Client: How does an antibody grip greasy helix side chains surrounded by charges of both signs? My target is a BON domain-containing protein from unclassified Armatimonadota.

Target: MSIRNQVLAAVIRDRLLEDGRIAALAIDVSCADGFVRLVGNVDTAEQRDLAVELITGMVGVRNVEEELLVREAAMAARAESSRGGLAAA

Starting Fv: VH: EVQLVESGGGLVQPGRSLRLSCTTSGFTFSDSAMSWFRQAPGKGLEWVGFIVNIDGISTAEYAAFVKGRFTISRDDSRSIAYLQMTSLKPEDTAVYYCSRWDLNDDDTEYWGQGTLVTVSS VL: DILMTQTPLSLSVTPGQPASISCKSSQSLETFDGTHDLYWYLQKPGQSPQLLIYEVSNRASGVPERFSGSGSGTDFTLKIRRVEAEDVGVYYCMQYFQKPYTFGQGTKVEIK

The two are predicted to dock like this:
């Protein structure tokens, strides 16, 4: 029914490495039955969205679940906490 | 009729190089994950690596013992997979098998008959 | 590396009797959707390996119904309900869960 998990994961890793905008990021990829999970850190929300977009249309990918922490947002939240309170919900 | 035929095996000295070929027919090669396995005489099976092309991306992965010494490649126009072996060691002595797994079909996996590589000092 | 341990390493079976082979992995082979990347292969005397069972319990094309697989987590079993002469050979379990993909040591099945 689906591409073997480790084969699909390997192809996805290479797809992400191919794009210079995100190739330097350490994104962990795991797959189960065409469901893809991305875990790691990215610098911007644009990079997170790009990583998801690059793989969503690939053969064998049924769904993408990202658990990517955006450093730009984390830094903004930390700066707001320093100024007298975390405004993040 | 599906066929996979390995060739290129033989006796080589340690430190030398050898290229194995897996010539295939009877299936759509572009839909294939091509794997290499090996079996030392009288021993069990060992995964060497695989190569796959999906969405224009060519991906290969290798077992840890390869340590950069082997390269898997494929020529889709000729329906051939290759295993380029360098810096060969006596412990690489084995029958080498290629196998094909259909990316669209979970229930079949075809293997060649193997080619013997003997690395002897 | 994930170590795959088979027991027994050798089986001598009277034709028509059942056979059972255990495969244990050094860590769980369960994916996040609850499936397991565990495969069984048979290598008949003088032949190359052939796929018997994929993903624990699914028979490969052309594999007789007397073969069945079961298990989860770290414990897996291959059963042959009624062993036939053509079933002789070495049986291997293999995990496709984590690189490097590894085989068990093999179980040699012979006819008494």
């Amino acid at each position: 029914m689906s591409i073997r998990n480790q084969v699909l994961a390997a192809v996805i890793r290479d797809r992400l490495l191919e794009d210079g905008r995100i190739a330097a990021l350490a994104i962990d990829v795991s797959c189960a039955d065409g469901f893809v999970r991305l875990v790691g850190n990215v610098d911007t929300a644009e990079q997170r969205d790009l990583a998801v977009e690059l793989i969503t249309g690939m053969v064998g990918v049924r769904n993408v679940e990202e658990e990517l922490l955006v450093r730009e947002a984390a830094m903004a939240a930390r700066a707001e906490s320093s100024r007298g309170g975390l405004a993040a919900a | 009729e599906v066929q996979l035929v390995e060739s290129g095996g033989g006796l080589v000295q340690p430190g030398r190089s050898l290229r194995l070929s897996c010539t295939t027919s009877g299936f759509t090669f572009s839909d294939s994950a091509m794997s290499w396995f090996r079996q030392a005489p009288g021993k069990g099976l060992e995964w060497v690596g695989f190569i796959v092309n999906i969405d224009g991306i060519s991906t290969a992965e290798y077992a840890a013992f390869v340590k950069g010494r082997f390269t898997i490649s494929r020529d889709d126009s000729r329906s051939i997979a290759y295993l380029q072996m360098t810096s060969l060691k006596p412990e690489d002595t084995a029958v080498y098998y290629c196998s094909r797994w259909d990316l669209n079909d979970d229930d079949t996996e075809y293997w060649g008959q193997g080619t013997l590589v003997t690395v002897s000092s | 590396d994930i170590l795959m341990t088979q027991t027994p390493l050798s089986l001598s079976v009277t034709p028509g009797q059942p056979a059972s082979i255990s495969c244990k992995s050094s860590q769980s082979l369960e994916t996040f959707d609850g499936t397991h990347d565990l495969y069984w292969y048979l290598q008949k005397p003088g032949q190359s390996p052939q796929l018997l069972i994929y993903e624990v319990s699914n028979r490969a094309s052309g594999v007789p119904e007397r073969f069945s697989g079961s298990g989860s987590g770290t414990d897996f079993t291959l059963k042959i309900r009624r062993v036939e002469a053509e079933d002789v050979g070495v049986y291997y379990c293999m995990q496709y869960f984590q690189k490097p993909y590894t085989f068990g040591q093999g179980t040699k099945v012979e006819i008494k």

Consultant: It has to cover nonpolar surface while accommodating the charges. Every structure and outcome here comes from computational prediction, not an assay. HC and LC mark the antibody's heavy and light chains, unprefixed residues are the target's, and numbering is sequential along each chain.

Client: HC I57 rests against V11 and R15, and LC D33 against A32, near the target's D33. Is HC I57L + LC D33N going to bind worse?

Consultant: No, better, by prediction, making this the best design so far. HC L57 meets D14 and R15, while LC N33 hydrogen-bonds to the A32 backbone. Removing repulsion between the aspartates may help, though neither mutation is isolated.

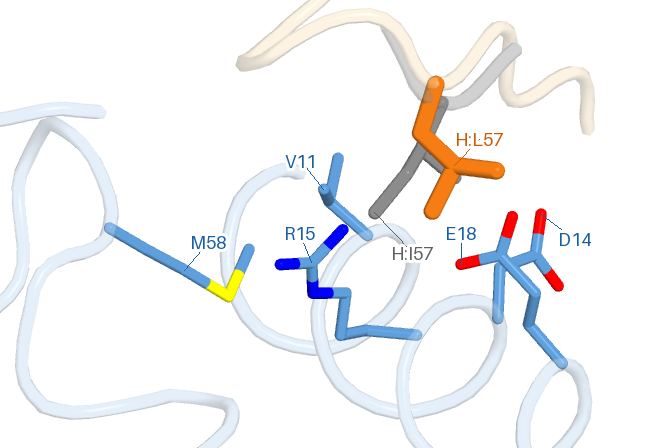
HC I57L near V11, D14 and R15, with the old side chain gray, the new orange and target residues blue. In every panel, a dashed line is a polar contact in that particular model; the text counts only contacts that most of the models share.

Client: Building on that, HC V52 touches V7, and HC L103 grazes S2 and I3. HC V52N + HC L103I: good idea or bad?

Consultant: Bad; predicted binding drops sharply. No reliable pose emerges, so contacts cannot explain it, though an amide may suit nonpolar V7 poorly.

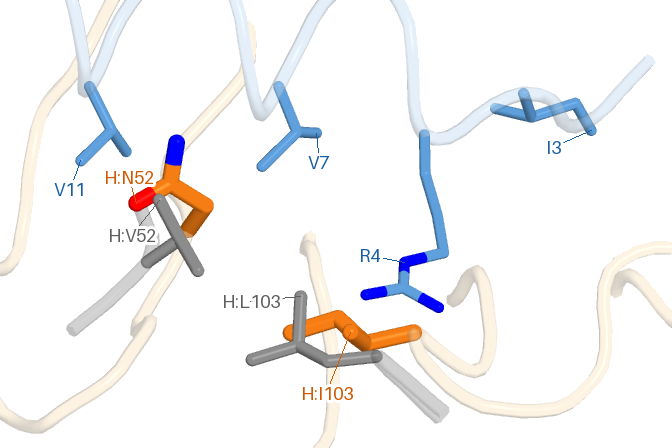
HC V52N + HC L103I near I3, V7 and V11.

Client: HC L57 lies against D14 and R15, and the LC F97 backbone bonds to Q6. Would HC L57N + LC F97Y be a stronger or weaker candidate?

Consultant: Weaker, the prediction suggests. The backbone bond survives, but HC N57 only brushes R15 and E18, so lost leucine packing is the likelier cause.

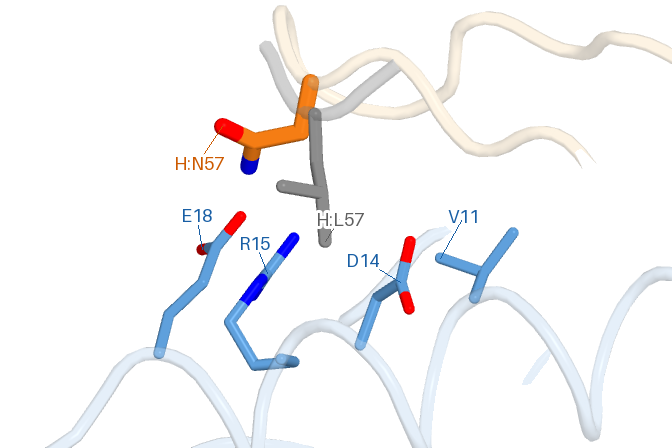
HC L57N near D14, R15 and E18.

Client: HC D55 touches V59 and bonds to its backbone; LC T31 touches A32. Is HC D55R + LC T31Y tolerated without loss of affinity?

Consultant: No, predicted affinity falls. LC Y31 gains a hydrogen bond to Q6, but LC N33 loses its bond to A32, and HC R55 merely skims M58 and V59. Arginine may fit that nonpolar loop poorly.

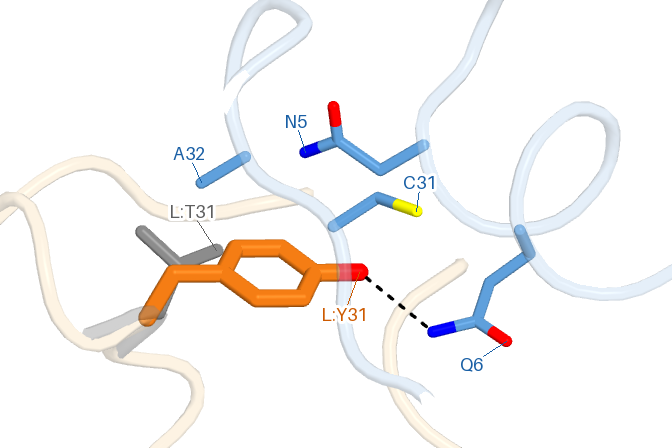
LC T31Y near N5, Q6 and A32.

Client: HC S58 grazes D14, and HC W101 covers I3, R4 and V7. Is HC S58V + HC W101F harmful or helpful?

Consultant: Neither; it is modelled as roughly neutral and is not kept. HC V58 still grazes D14, and HC F101 contacts just R4, suggesting a smaller ring suffices.

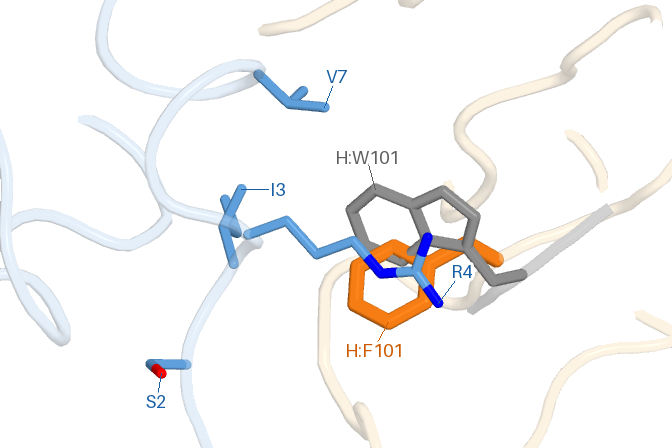
HC W101F near I3, R4 and V7.

Client: HC F50 shares V7 with that tryptophan. Will HC F50I + HC W101E bind worse?

Consultant: Yes, far worse, by prediction. R4 gains a salt bridge from HC E101 and a hydrogen bond from LC Y41, yet HC I50 hardly reaches V7. Charge pairing apparently cannot replace the aromatic packing.

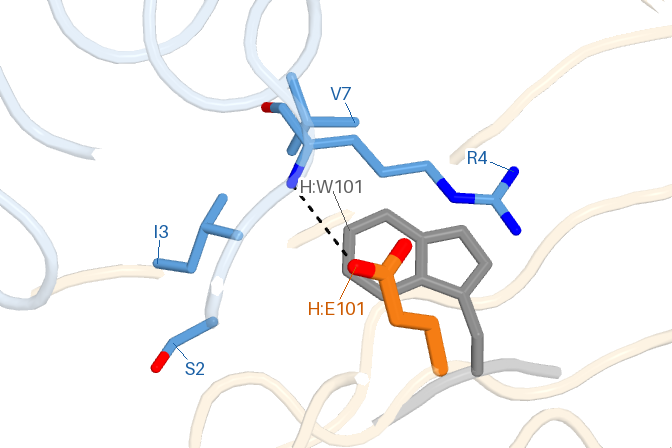
HC W101E near I3, R4 and V7.

Client: LC N33 bonds to the A32 backbone, and LC T35 brushes the target's D33. LC N33E + LC T35Y: good idea or bad?

Consultant: Bad; computed binding drops. LC Y35 hydrogen-bonds to D33, but LC E33 loses the backbone bond and sits near E65, probably bringing repulsion back.

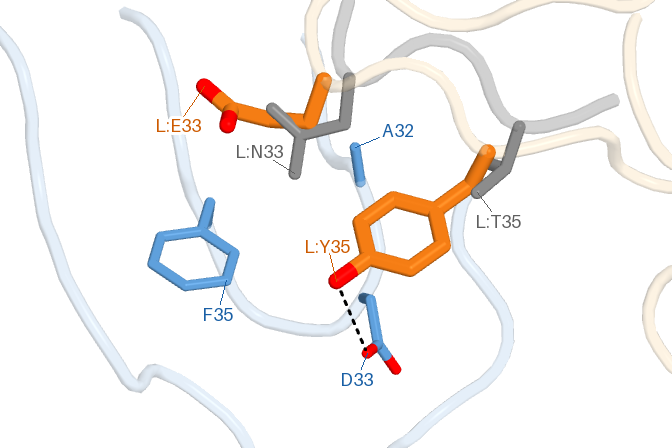
LC N33E + LC T35Y near the target's A32, D33 and F35.

Client: HC F50 presses on V7, and LC Y39 on R4. Would HC F50L + LC Y39W be stronger or weaker?

Consultant: Weaker, as modelled. Both contacts persist, LC W39 adds I3, and HC V52 shifts from V7 to V11. The contacts offer no clear explanation.

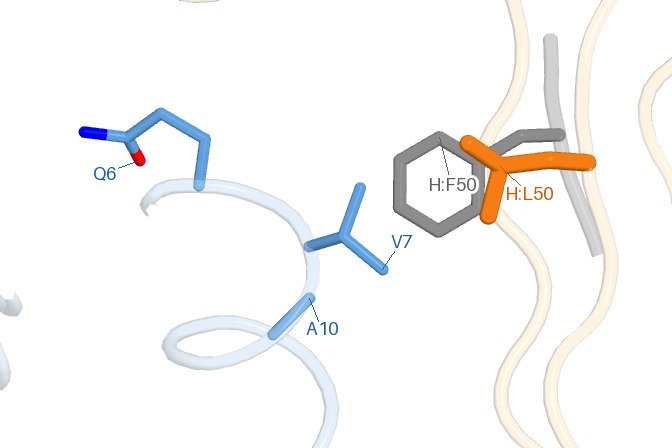
HC F50L near Q6, V7 and A10.

Client: HC W101 spans I3, R4 and V7, and LC T31 meets A32. Is HC W101Y + LC T31Y tolerated?

Consultant: Yes, and predicted affinity even improves, so this becomes the best design so far. HC Y101 retains R4 and V7 and bonds to the R4 backbone, while HC F50 gains A10. LC Y31 lies against N5 and A32 and bonds to Q6, though LC N33 loses its A32 bond. Tyrosine's combination of ring and hydroxyl plausibly suits these partly polar surfaces, but the credit belongs to the pair.

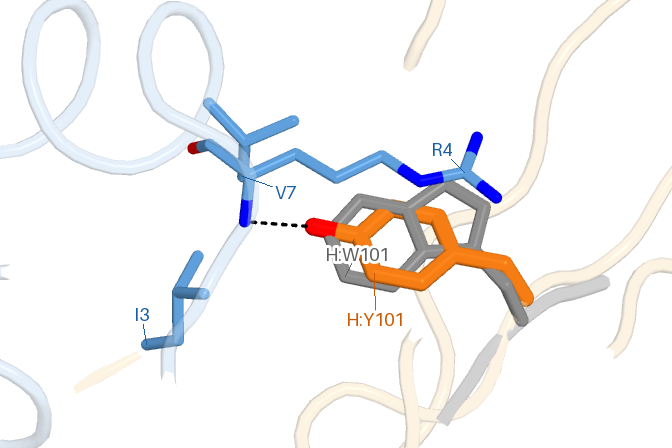
HC W101Y near I3, R4 and V7.

Client: From there, HC Y101 and LC Y96 both lean on R4. Is HC Y101D + LC Y96T harmful or helpful?

Consultant: Harmful, in the prediction. HC D101 forms a salt bridge with R4, which LC T96 still touches, but the bonds from HC D55 to V59 and LC Y31 to Q6 disappear. Removing both rings may shift the fit.

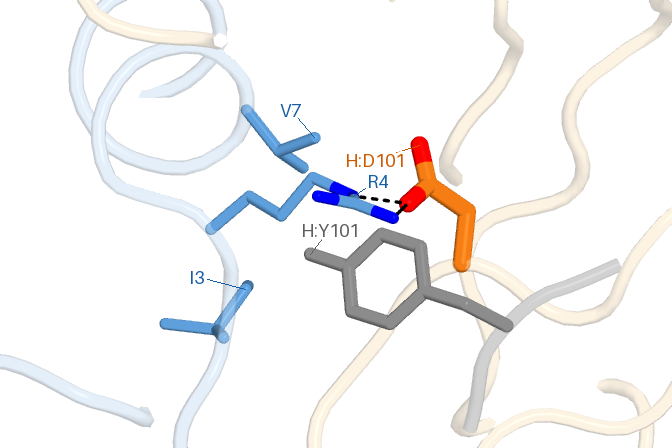
HC Y101D near I3, R4 and V7.

Client: HC L57 now contacts D14, R15 and E18, and LC F97 still bonds to Q6. Will HC L57A + LC F97L bind worse?

Consultant: Yes, predicted binding is far worse. The Q6 bond remains and HC E61 gains a salt bridge with R13, but HC A57 only skims E18 and HC D55 loses its V59 bond. Alanine is probably too short to cover the helix, though losing the LC ring may also matter.

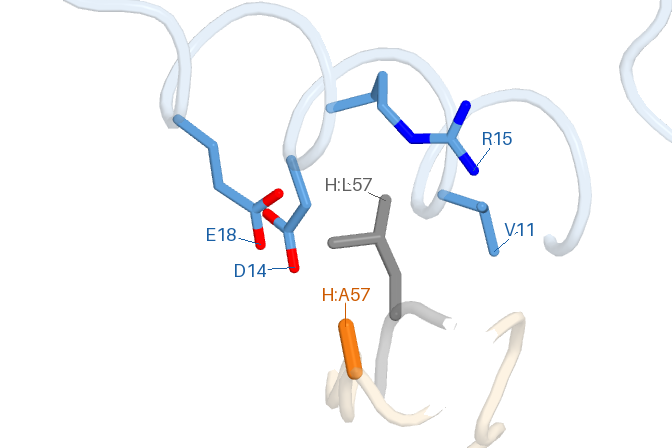
HC L57A near D14, R15 and E18.

Client: HC D106 grazes S2 and R4, and LC Y101 rests on Q6. HC D106W + LC Y101H: good idea or bad?

Consultant: Bad; expected binding drops. HC W106 covers S2, I3 and R4 and bonds to the S2 backbone, while LC H101 keeps Q6. These contacts leave the loss unexplained.

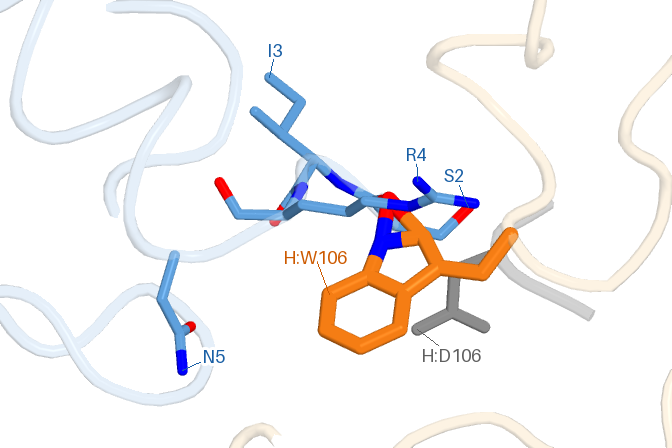
HC D106W near S2, I3 and R4.

Client: HC D55 and HC Y101 bond to the backbones of V59 and R4, respectively. Would HC D55N + HC Y101F be stronger or weaker?

Consultant: Neither; it is predicted to be equivalent and is not kept. HC N55 holds V59 and adds M58 contact and a backbone bond to R15. HC F101 keeps its packing without the hydrogen bond. Gains may offset that loss.

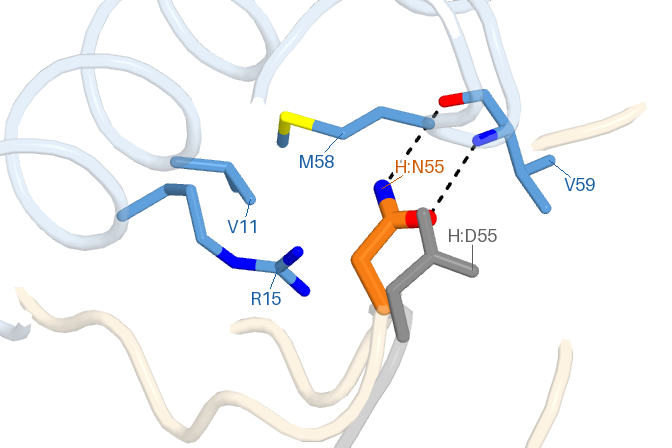
HC D55N near R15, M58 and V59.

Client: With HC D55 back on V59, and LC D37 bonding to N5, is HC D55N + LC D37S tolerated?

Consultant: Yes, with computed affinity unchanged, so the best design so far stands. HC N55 makes the same gains, while LC S37 has no lasting contact. The N5 bond seems dispensable in this pairing.

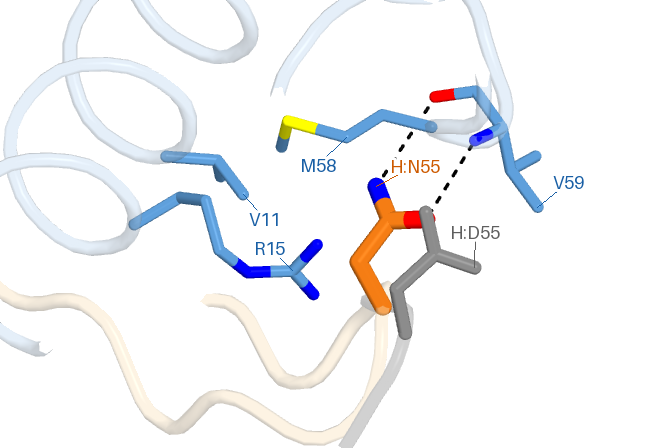
HC D55N near V11, R15, M58 and V59.

Client: HC L103 brushes S2, I3 and V7; LC F32 lies across S30, C31, A32, F35 and R37. Is HC L103V + LC F32L harmful or helpful?

Consultant: Harmful, as modelled. HC V103 stays peripheral, while LC L32 retains only R37. A flat ring probably covers these strands better than a branched chain.

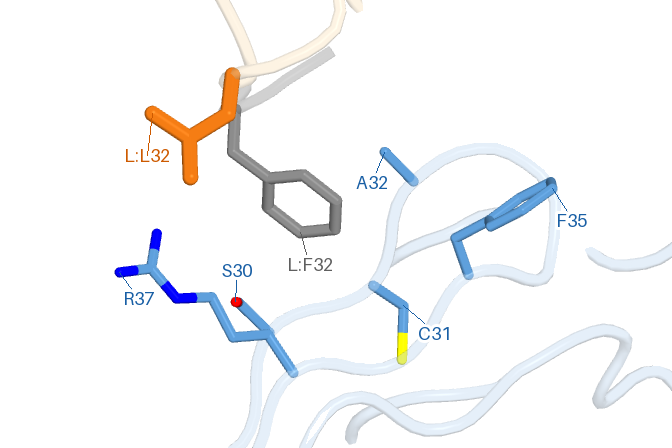
LC F32L near S30, C31, A32, F35 and R37.

Client: HC Y101 sits on R4 and V7, and LC Y101 on Q6. Will HC Y101F + LC Y101H bind worse?

Consultant: Yes, worse, by prediction. Both keep their packing, but the R4 backbone bond goes, as does HC D55's packing against V59. Histidine is the likelier culprit, since it appears in another weakened design, whereas HC F101 appears in neutral ones.

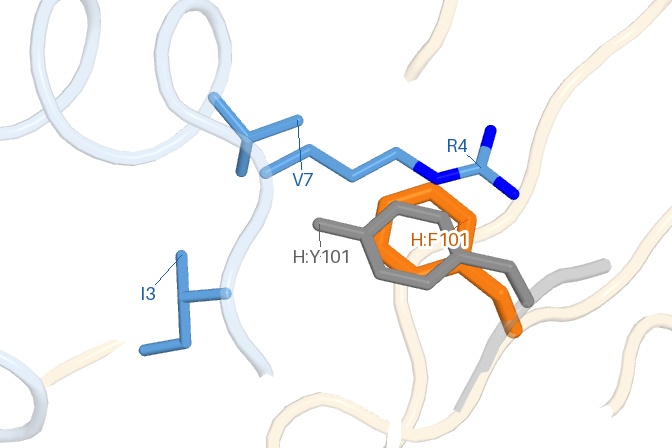
HC Y101F near I3, R4 and V7.

Client: HC D55 bonds to V59, and LC F97 to Q6. HC D55G + LC F97Y: good idea or bad?

Consultant: Neither, really; predicted binding holds steady. HC G55 loses stable contact, while LC Y97 keeps the backbone bond. The V59 contact looks optional, so arginine's earlier trouble may reflect bulk or charge.

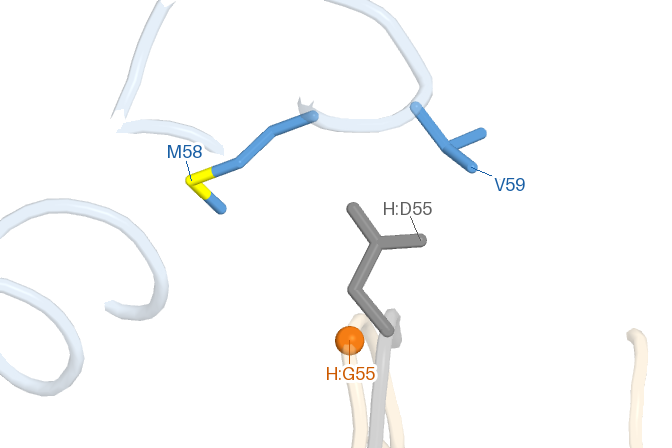
HC D55G near M58 and V59.

Client: Which design is best overall?

Consultant: HC I57L + HC W101Y + LC T31Y + LC D33N, predicted to bind far better than the start, with a confidently modelled interface.

Final sequence: VH: EVQLVESGGGLVQPGRSLRLSCTTSGFTFSDSAMSWFRQAPGKGLEWVGFIVNIDGLSTAEYAAFVKGRFTISRDDSRSIAYLQMTSLKPEDTAVYYCSRYDLNDDDTEYWGQGTLVTVSS VL: DILMTQTPLSLSVTPGQPASISCKSSQSLEYFNGTHDLYWYLQKPGQSPQLLIYEVSNRASGVPERFSGSGSGTDFTLKIRRVEAEDVGVYYCMQYFQKPYTFGQGTKVEIK

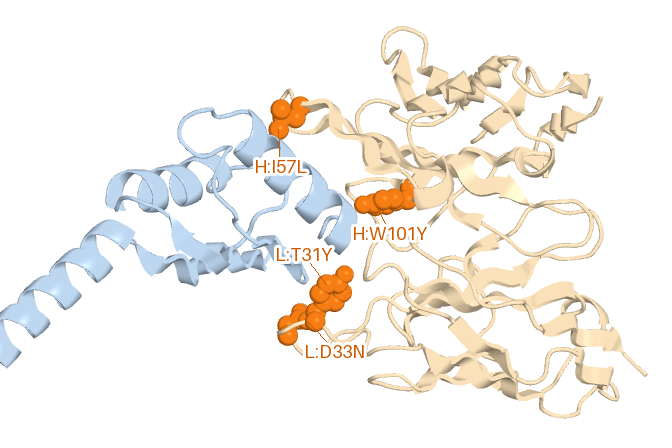
The final complex, with the target pale blue, the binder pale orange and the mutated side chains as orange spheres.

Client: What does this target want from a binder?

Consultant: The predictions favor aromatic and nonpolar packing supported by hydrogen bonds, although paired mutations make each assignment an inference. Around R4 and V7, they favor rings at HC 50, HC 101 and LC 96, with valine at HC 52 and HC E109 supplying the salt bridge. Further along the helix, leucine at HC 57 suits the carbon stretches of D14, R15 and E18. Tyrosines at LC 31 and LC 101 suit Q6, phenylalanine at LC 32 covers the strands, and a neutral amide at LC 33 suits its acidic surroundings.

They disfavor acids at LC 33 or HC 101, arginine at the otherwise tolerant HC 55, asparagine at HC 52, histidine at LC 101, and smaller side chains at HC 50, HC 57 or LC 32. Above all, they favor keeping the rings around R4 over trading them for another salt bridge.